The starting design was a 79-residue helical minibinder that lay with its second and fourth helices against a TIGR01244 family sulfur transferase from Psychromonas.

Target sequence: MLQIKPLTNNFSVSPQISLDDLSVIAVLGYKSVINNRPDGETSDQVENNIIKEKCVELGLEYLYLPVVASQITSKDCQGLSHYLSKMPKPIFAFCRTGTRSCLLWLGSAEDKQILECRVQEAKIQGYQFDMDHLVSLMNG

Starting binder sequence: DFEELIEALKEFKKNSEEIDLRDIVQIFNVLQEAVVEGKINGEDADEVFEILLEIVKSEELKRLLEEMKEAILELLKKQ

Predicted starting complex, target first:
Amino acid sequence: MLQIKPLTNNFSVSPQISLDDLSVIAVLGYKSVINNRPDGETSDQVENNIIKEKCVELGLEYLYLPVVASQITSKDCQGLSHYLSKMPKPIFAFCRTGTRSCLLWLGSAEDKQILECRVQEAKIQGYQFDMDHLVSLMNG
Amino acid sequence: DFEELIEALKEFKKNSEEIDLRDIVQIFNVLQEAVVEGKINGEDADEVFEILLEIVKSEELKRLLEEMKEAILELLKKQ
């Protein structure tokens, strides 16, 4: 079952999706898909190239931007920020649970006031992180 | 839940409120859950989309809603 977690009017996160979910994502008006989940994490995982092919078929812009949760750095968050500024909106990002996609987005905040607002949006969607960790990702 | 969704949509219509992406996603999430749990049928889905089509003004949003309705009806067939 598709579990879309809107964080802003232009950016949403989600657990792992199926190919059928991509058709629904397109119907809901998303223009871009970011895949934050490295291939090969589980045996039942749809590979990124297959997701890419479906996105092309549906007219969705696709970005494979894989991260490993324990290895996420400020540079990874800045990378997400770069693509969020350039890709067609609204943007849909996913990983296994949405947690990595959400963490990247939180760490991409421009300042602490923005970060605090984003933390509240993430909390509404069921995502919580250590604030000192988020500040370290933001500052670099 | 579905009953809260209907009341919220009637309030949107009454107040001439605009629908954005977060609203669309929330409506979809509520409908999807209700379908999967077996709580609604095609007539219930029709009611929601009739109200939505009265609220939205743009032809682009109307086309989006028609496609979203088809996605919900397809999900109903899988149940």
């Amino acid at each position: 079952m598709l579990q879309i977690k809107p964080l802003t009017n232009n950016f949403s996160v989600s657990p792992q999706i199926s190919l059928d979910d991509l058709s629904v994502i397109a119907v809901l008006g998303y223009k871009s898909v970011i895949n934050n989940r490295p291939d090969g994490e589980t045996s039942d995982q749809v590979e990124n190239n297959i997701i890419k092919e479906k996105c092309v078929e549906l007219g969705l812009e696709y970005l494979y931007l894989p991260v490993v949760a324990s290895q996420i750095t400020s540079k990874d968050c800045q990378g997400l920020s770069h693509y969020l500024s350039k890709m067609p909106k609204p943007i849909f990002a996913f990983c296994r649970t949405g947690t990595r996609s959400c963490l990247l987005w939180l760490g991409s905040a421009e300042d602490k006031q923005i970060l605090e607002c984003r933390v509240q949006e993430a909390k509404i969607q069921g995502y919580q992180f250590d604030m000192d960790h988020l500040v370290s990702l933001m500052n670099g | 839940d579905f009953e809260e969704l209907i009341e919220a949509l009637k309030e949107f219509k009454k107040n001439s409120e605009e629908i954005d992406l977060r609203d669309i996603v929330q409506i979809f999430n509520v409908l999807q859950e209700a379908v999967v749990e077996g709580k609604i049928n095609g007539e219930d889905a029709d009611e929601v989309f009739e109200i939505l089509l009265e609220i939205v003004k743009s032809e682009e949003l109307k086309r989006l809603l028609e496609e979203m309705k088809e996605a919900i009806l397809e999900l109903l067939k899988k149940q």

All structures and outcomes described here came from computational prediction and assessment of the interface, not from measurement.

At the start of helix 2, binder Leu21 and Arg22 hydrogen-bonded through their backbones to target Asn9, and Arg22 formed a salt bridge with target Glu121. Binder Val25 and Phe28 covered nonpolar side chains, while Asn29 and Gln32 bonded to the target's N-terminal backbone. From helix 4, Leu64 and Met68 rested on target Leu28.

With R22K, the binder was predicted to grip the target about as well as before. Lysine kept the salt bridge to target Glu121 and added contact with Pro6, although binder Leu21 lost its hydrogen bond. The starting design remained the current lead.

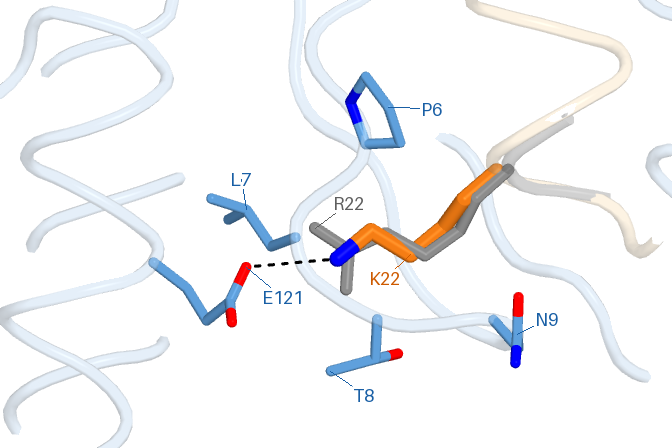
R22K beside target Pro6, Asn9 and Glu121, with the old side chain gray, the new one orange and target residues blue. In every panel, a dashed line is a polar contact in that particular model; the text goes by what most predictions agree on, which may be fewer bonds.

With R22L and E33L in place, the modelled engagement was worse than the current lead's. Binder Leu22 still lay against target Thr8 and Asn9 but could not pair with Glu121. That loss may have outweighed the closer contact of binder Leu33 with target Met1.

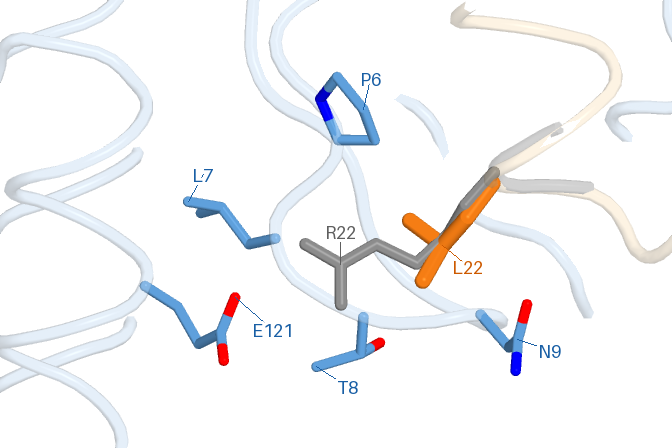
R22L beside target Thr8, Asn9 and Glu121.

The predicted affinity of the L21F and F28M design fell sharply. Binder Phe21 kept leucine's neighbours but lost the backbone bond to target Asn9, and binder Met28 only grazed target Val24 and Leu28, which the aromatic ring had covered. Either mutation could have been responsible.

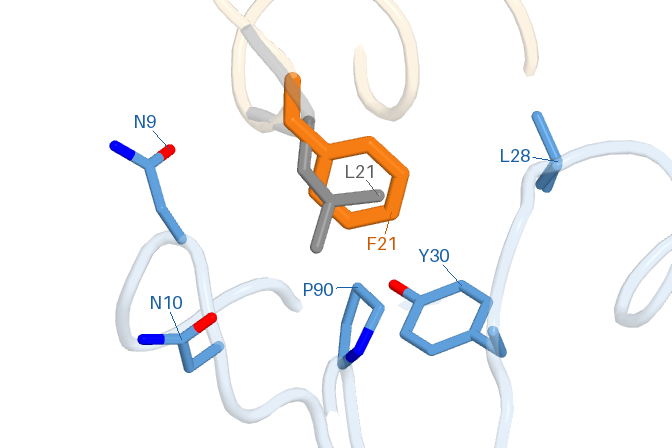
L21F among target Asn9, Tyr30 and Pro90.

When Q32N and E67F were made, the binder was expected to bind far worse. Binder Gln32 had bonded to the backbone of target Leu2, and Glu67 had touched target Val27. The shorter asparagine may not have reached that backbone, but the design could not be placed reliably enough to tell.

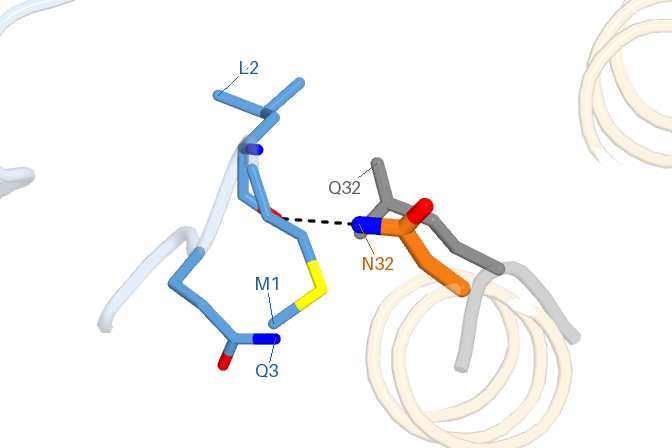
Q32N near target Met1, Leu2 and Gln3.

With L21Y and V25W, the computed grip was far weaker, and no dependable binding arrangement emerged. Both original side chains had rested against target Tyr30, so two larger aromatic groups may have crowded that surface.

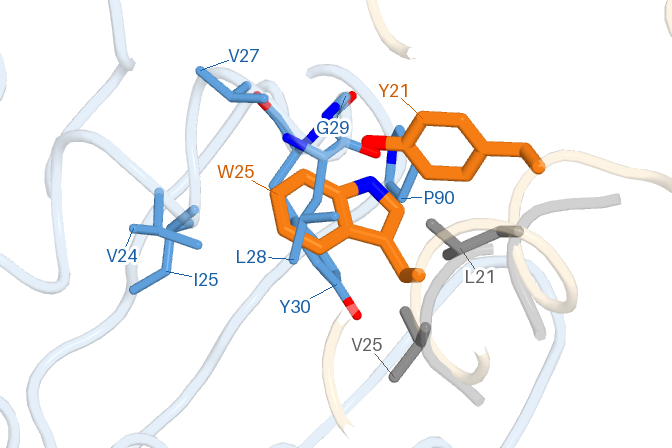
L21Y and V25W laid onto the earlier design's pose, near target Leu28, Tyr30 and Pro90.

With L64D in place, predicted engagement fell below the current lead's. Aspartate gave up leucine's contact with target Leu28 and only brushed Val27, and both of the binder's backbone bonds to target Asn9 disappeared. A carboxylate probably suited this nonpolar patch poorly.

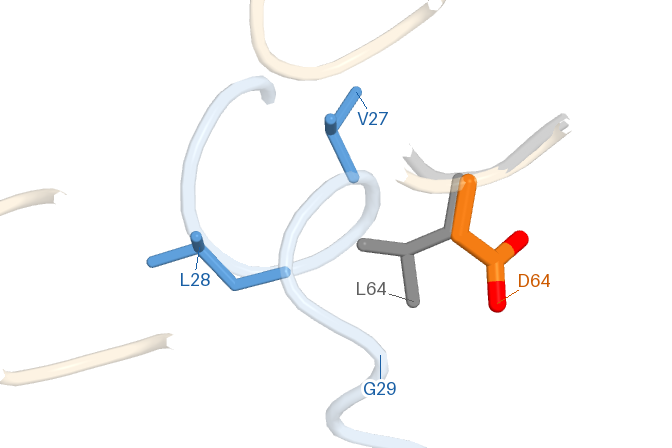
L64D beside target Val27, Leu28 and Gly29.

The A71L design's predicted affinity increased. Alanine had made no consistent contact, whereas leucine reached from helix 4 to target Val24 and Val27. Covering more hydrophobic surface apparently outweighed the loss of the backbone bond from binder Arg22 to target Asn9. This design became the current lead.

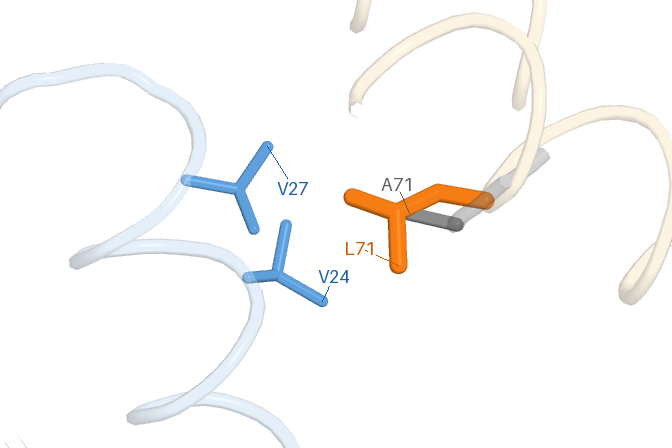
A71L beside target Val24 and Val27.

When R22K and E67R were added, the binder was predicted to bind worse. Lys22 kept the salt bridge and regained the backbone bond to target Asn9, and Arg67 settled against target Val27. However, position 22 no longer packed against target Thr8 and Asn9, and binder Leu21 left target Tyr30, losses that may explain the decline.

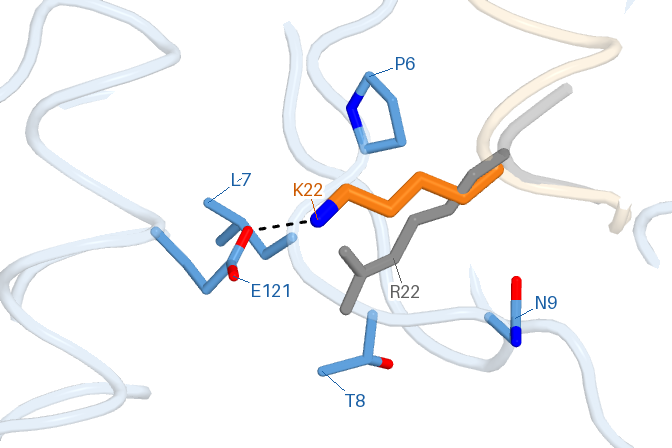
R22K near target Pro6, Thr8, Asn9 and Glu121.

With L21H and L64M, the modelled grip improved. Binder His21 stayed against target Tyr30 and Pro90 and added a hydrogen bond to the backbone of target Leu28, which a leucine side chain cannot make. Binder Met64 preserved the contact with Leu28, and binder Arg22 recovered its bond to target Asn9. The new polar contact plausibly helped, though neither mutation was tested alone. Both joined A71L in the current lead.

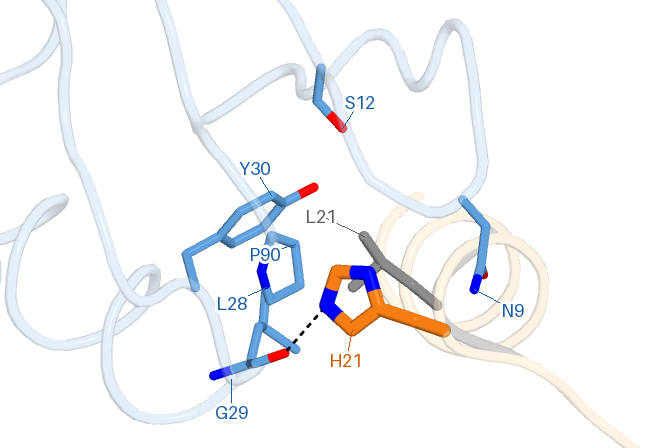
L21H among target Asn9, Leu28, Tyr30 and Pro90.

With D20T and Q79N in place, the target was predicted to be engaged about as well as by the current lead. Threonine loosened a loop contact with target Asn9, and binder position 79 had no lasting contact in either form. Neither mutation was kept.

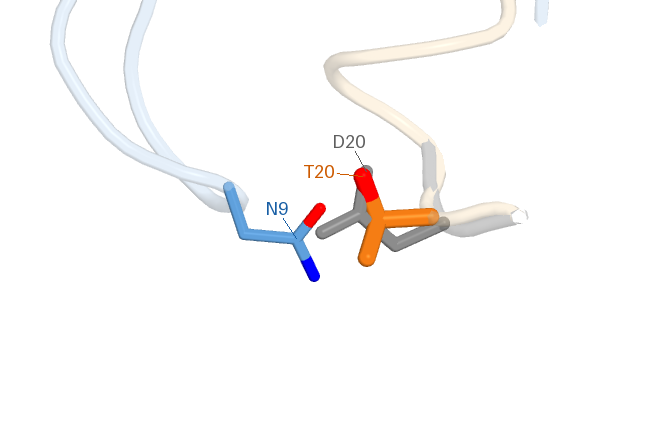
D20T beside target Asn9.

Computed affinity was maintained when R22K alone was tried on the current lead. Lysine lost arginine's hydrogen bond to the backbone of target Leu7 but touched Thr8 and still paired with Glu121, suggesting that charge mattered more than the group carrying it. Arginine stayed.

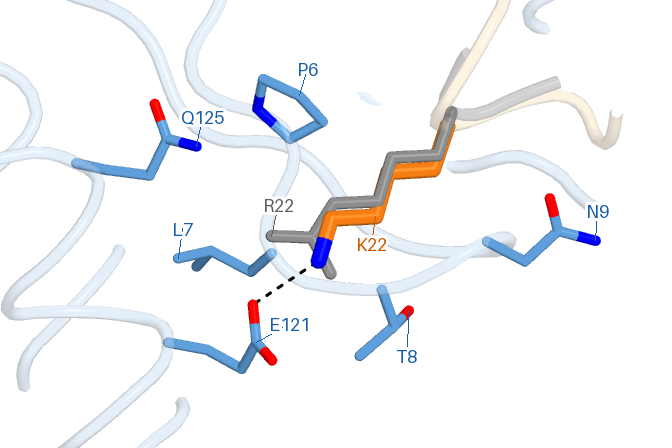
R22K near target Leu7, Thr8 and Glu121.

When R22E and F28V were made, binding was expected to be far worse, and the model gave no trustworthy placement. Glutamate would have put a negative charge near target Glu121, while valine removed the ring that had covered target Val24 and Leu28. The two effects could not be separated.

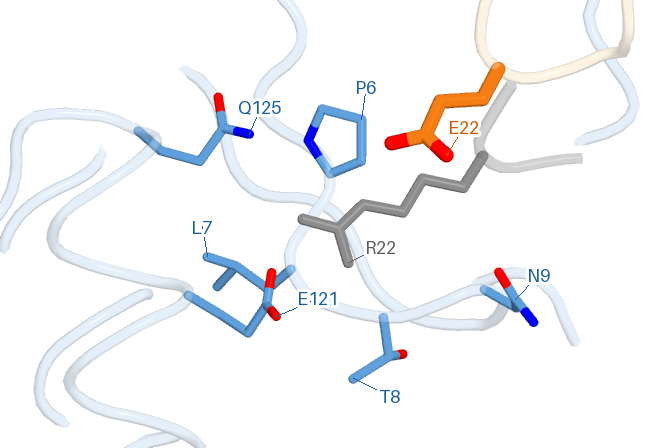
R22E near target Pro6, Asn9 and Glu121.

With D20T and R22K, the predicted grip was about the same. Binder Thr20 gained a hydrogen bond to target Asn9 as His21 lost its own, possibly an even exchange, and Lys22 preserved the salt bridge. The current lead was unchanged.

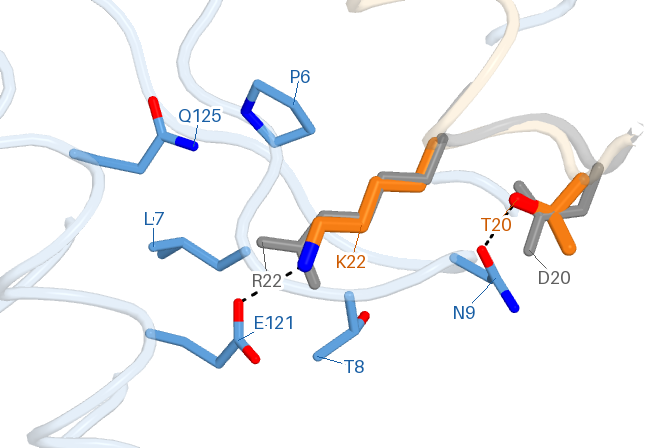
D20T and R22K beside target Thr8, Asn9 and Glu121.

With H21Q and V36K in place, modelled engagement was worse. Binder Gln21 still bonded to the backbone of target Leu28 but lost contact with Tyr30, and both backbone bonds to target Asn9 vanished. Binder Lys36 touched target Met1, as valine had. The histidine ring may therefore have offered more than a hydrogen bond, although a charge beside Met1 could also have hurt.

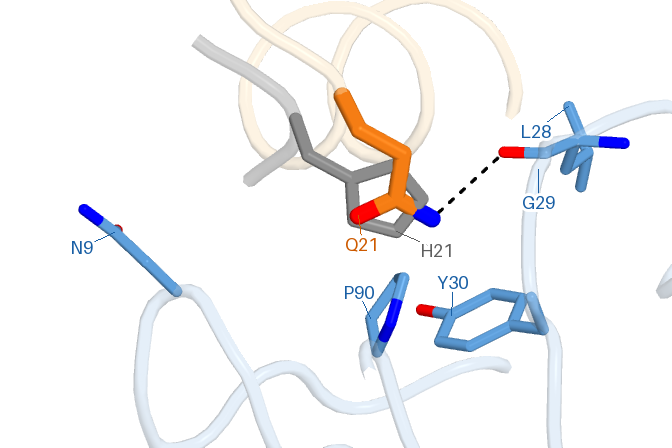
H21Q among target Asn9, Leu28, Tyr30 and Pro90.

The L52M design's predicted affinity was maintained. Neither side chain at this helix 3 position made steady contact with the target, and the mutation was not carried forward.

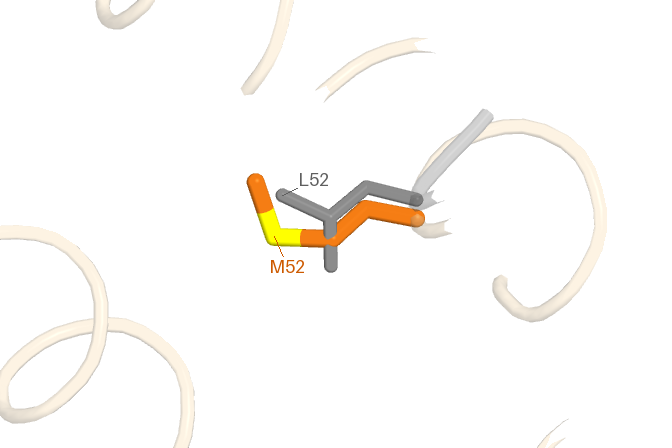
L52M, with no target residue close enough to be drawn.

When E67R was made alone, the binder was expected to bind equally well. Arginine lay against target Val27, which glutamate had only skimmed, but the added contact brought no evident benefit and glutamate was retained.

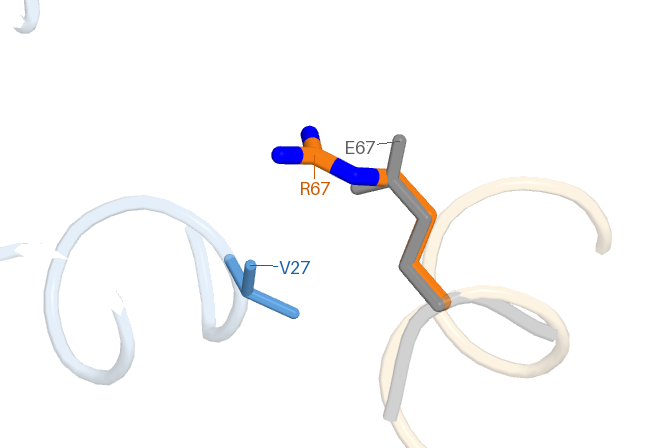
E67R beside target Val27.

With D20T alone, the computed grip was about the same. Threonine made less contact with target Asn9 than aspartate had, while binder Glu67 settled onto target Val27. This loop position seemed to tolerate either residue, and the current lead stood.

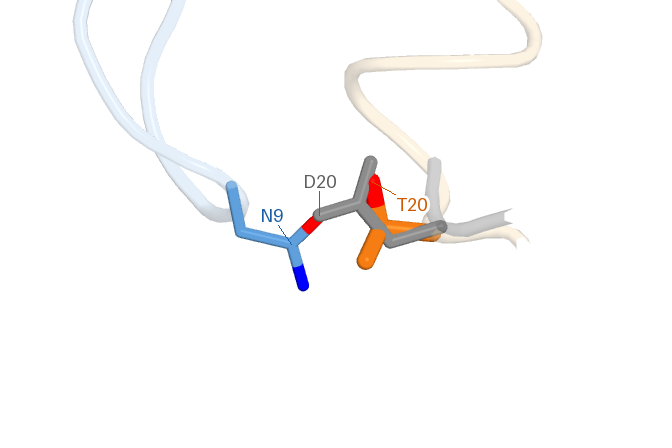
D20T next to target Asn9.

The best design overall carried L21H, L64M and A71L. It was predicted to bind far better than the starting design, with a confidently modelled interface.

Final binder sequence: DFEELIEALKEFKKNSEEIDHRDIVQIFNVLQEAVVEGKINGEDADEVFEILLEIVKSEELKRMLEEMKELILELLKKQ

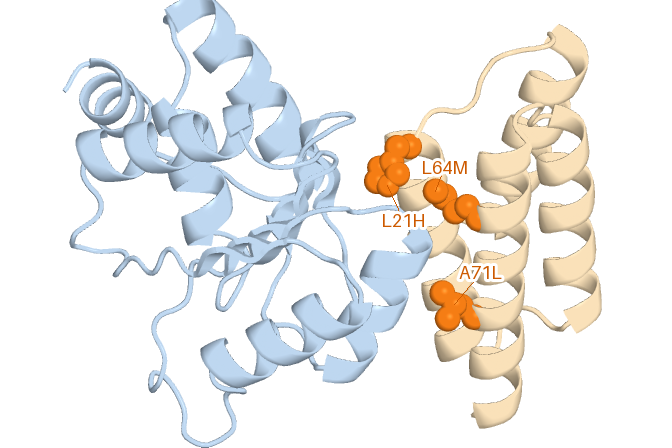
The final complex, with the target pale blue, the binder pale orange and the side chains that differ from the start as orange spheres.

The predictions favored a binder that covered target Val24, Val27 and Leu28 with sizeable nonpolar side chains, here Phe28, Met64, Met68 and Leu71. Extending that cover at position 71 was the only gain traced to a single mutation. At binder position 21 they favored histidine, introduced together with Met64, which lay against target Tyr30 and Pro90 while bonding to the target backbone. At position 22 they favored a positive charge, arginine or usually lysine, facing target Glu121. Binder Val25, Asn29, Gln32 and Val36 held the target's N-terminal stretch in the best design, though their individual worth was not isolated.

The predictions argued against aspartate at binder position 64. On the less certain evidence of paired mutations, they also argued against removing or reversing the charge at 22, placing large aromatic groups at 21 and 25, giving up the ring at 28, and shortening Gln32. The single substitutions tried at binder positions 20, 52 and 67 made little predicted difference.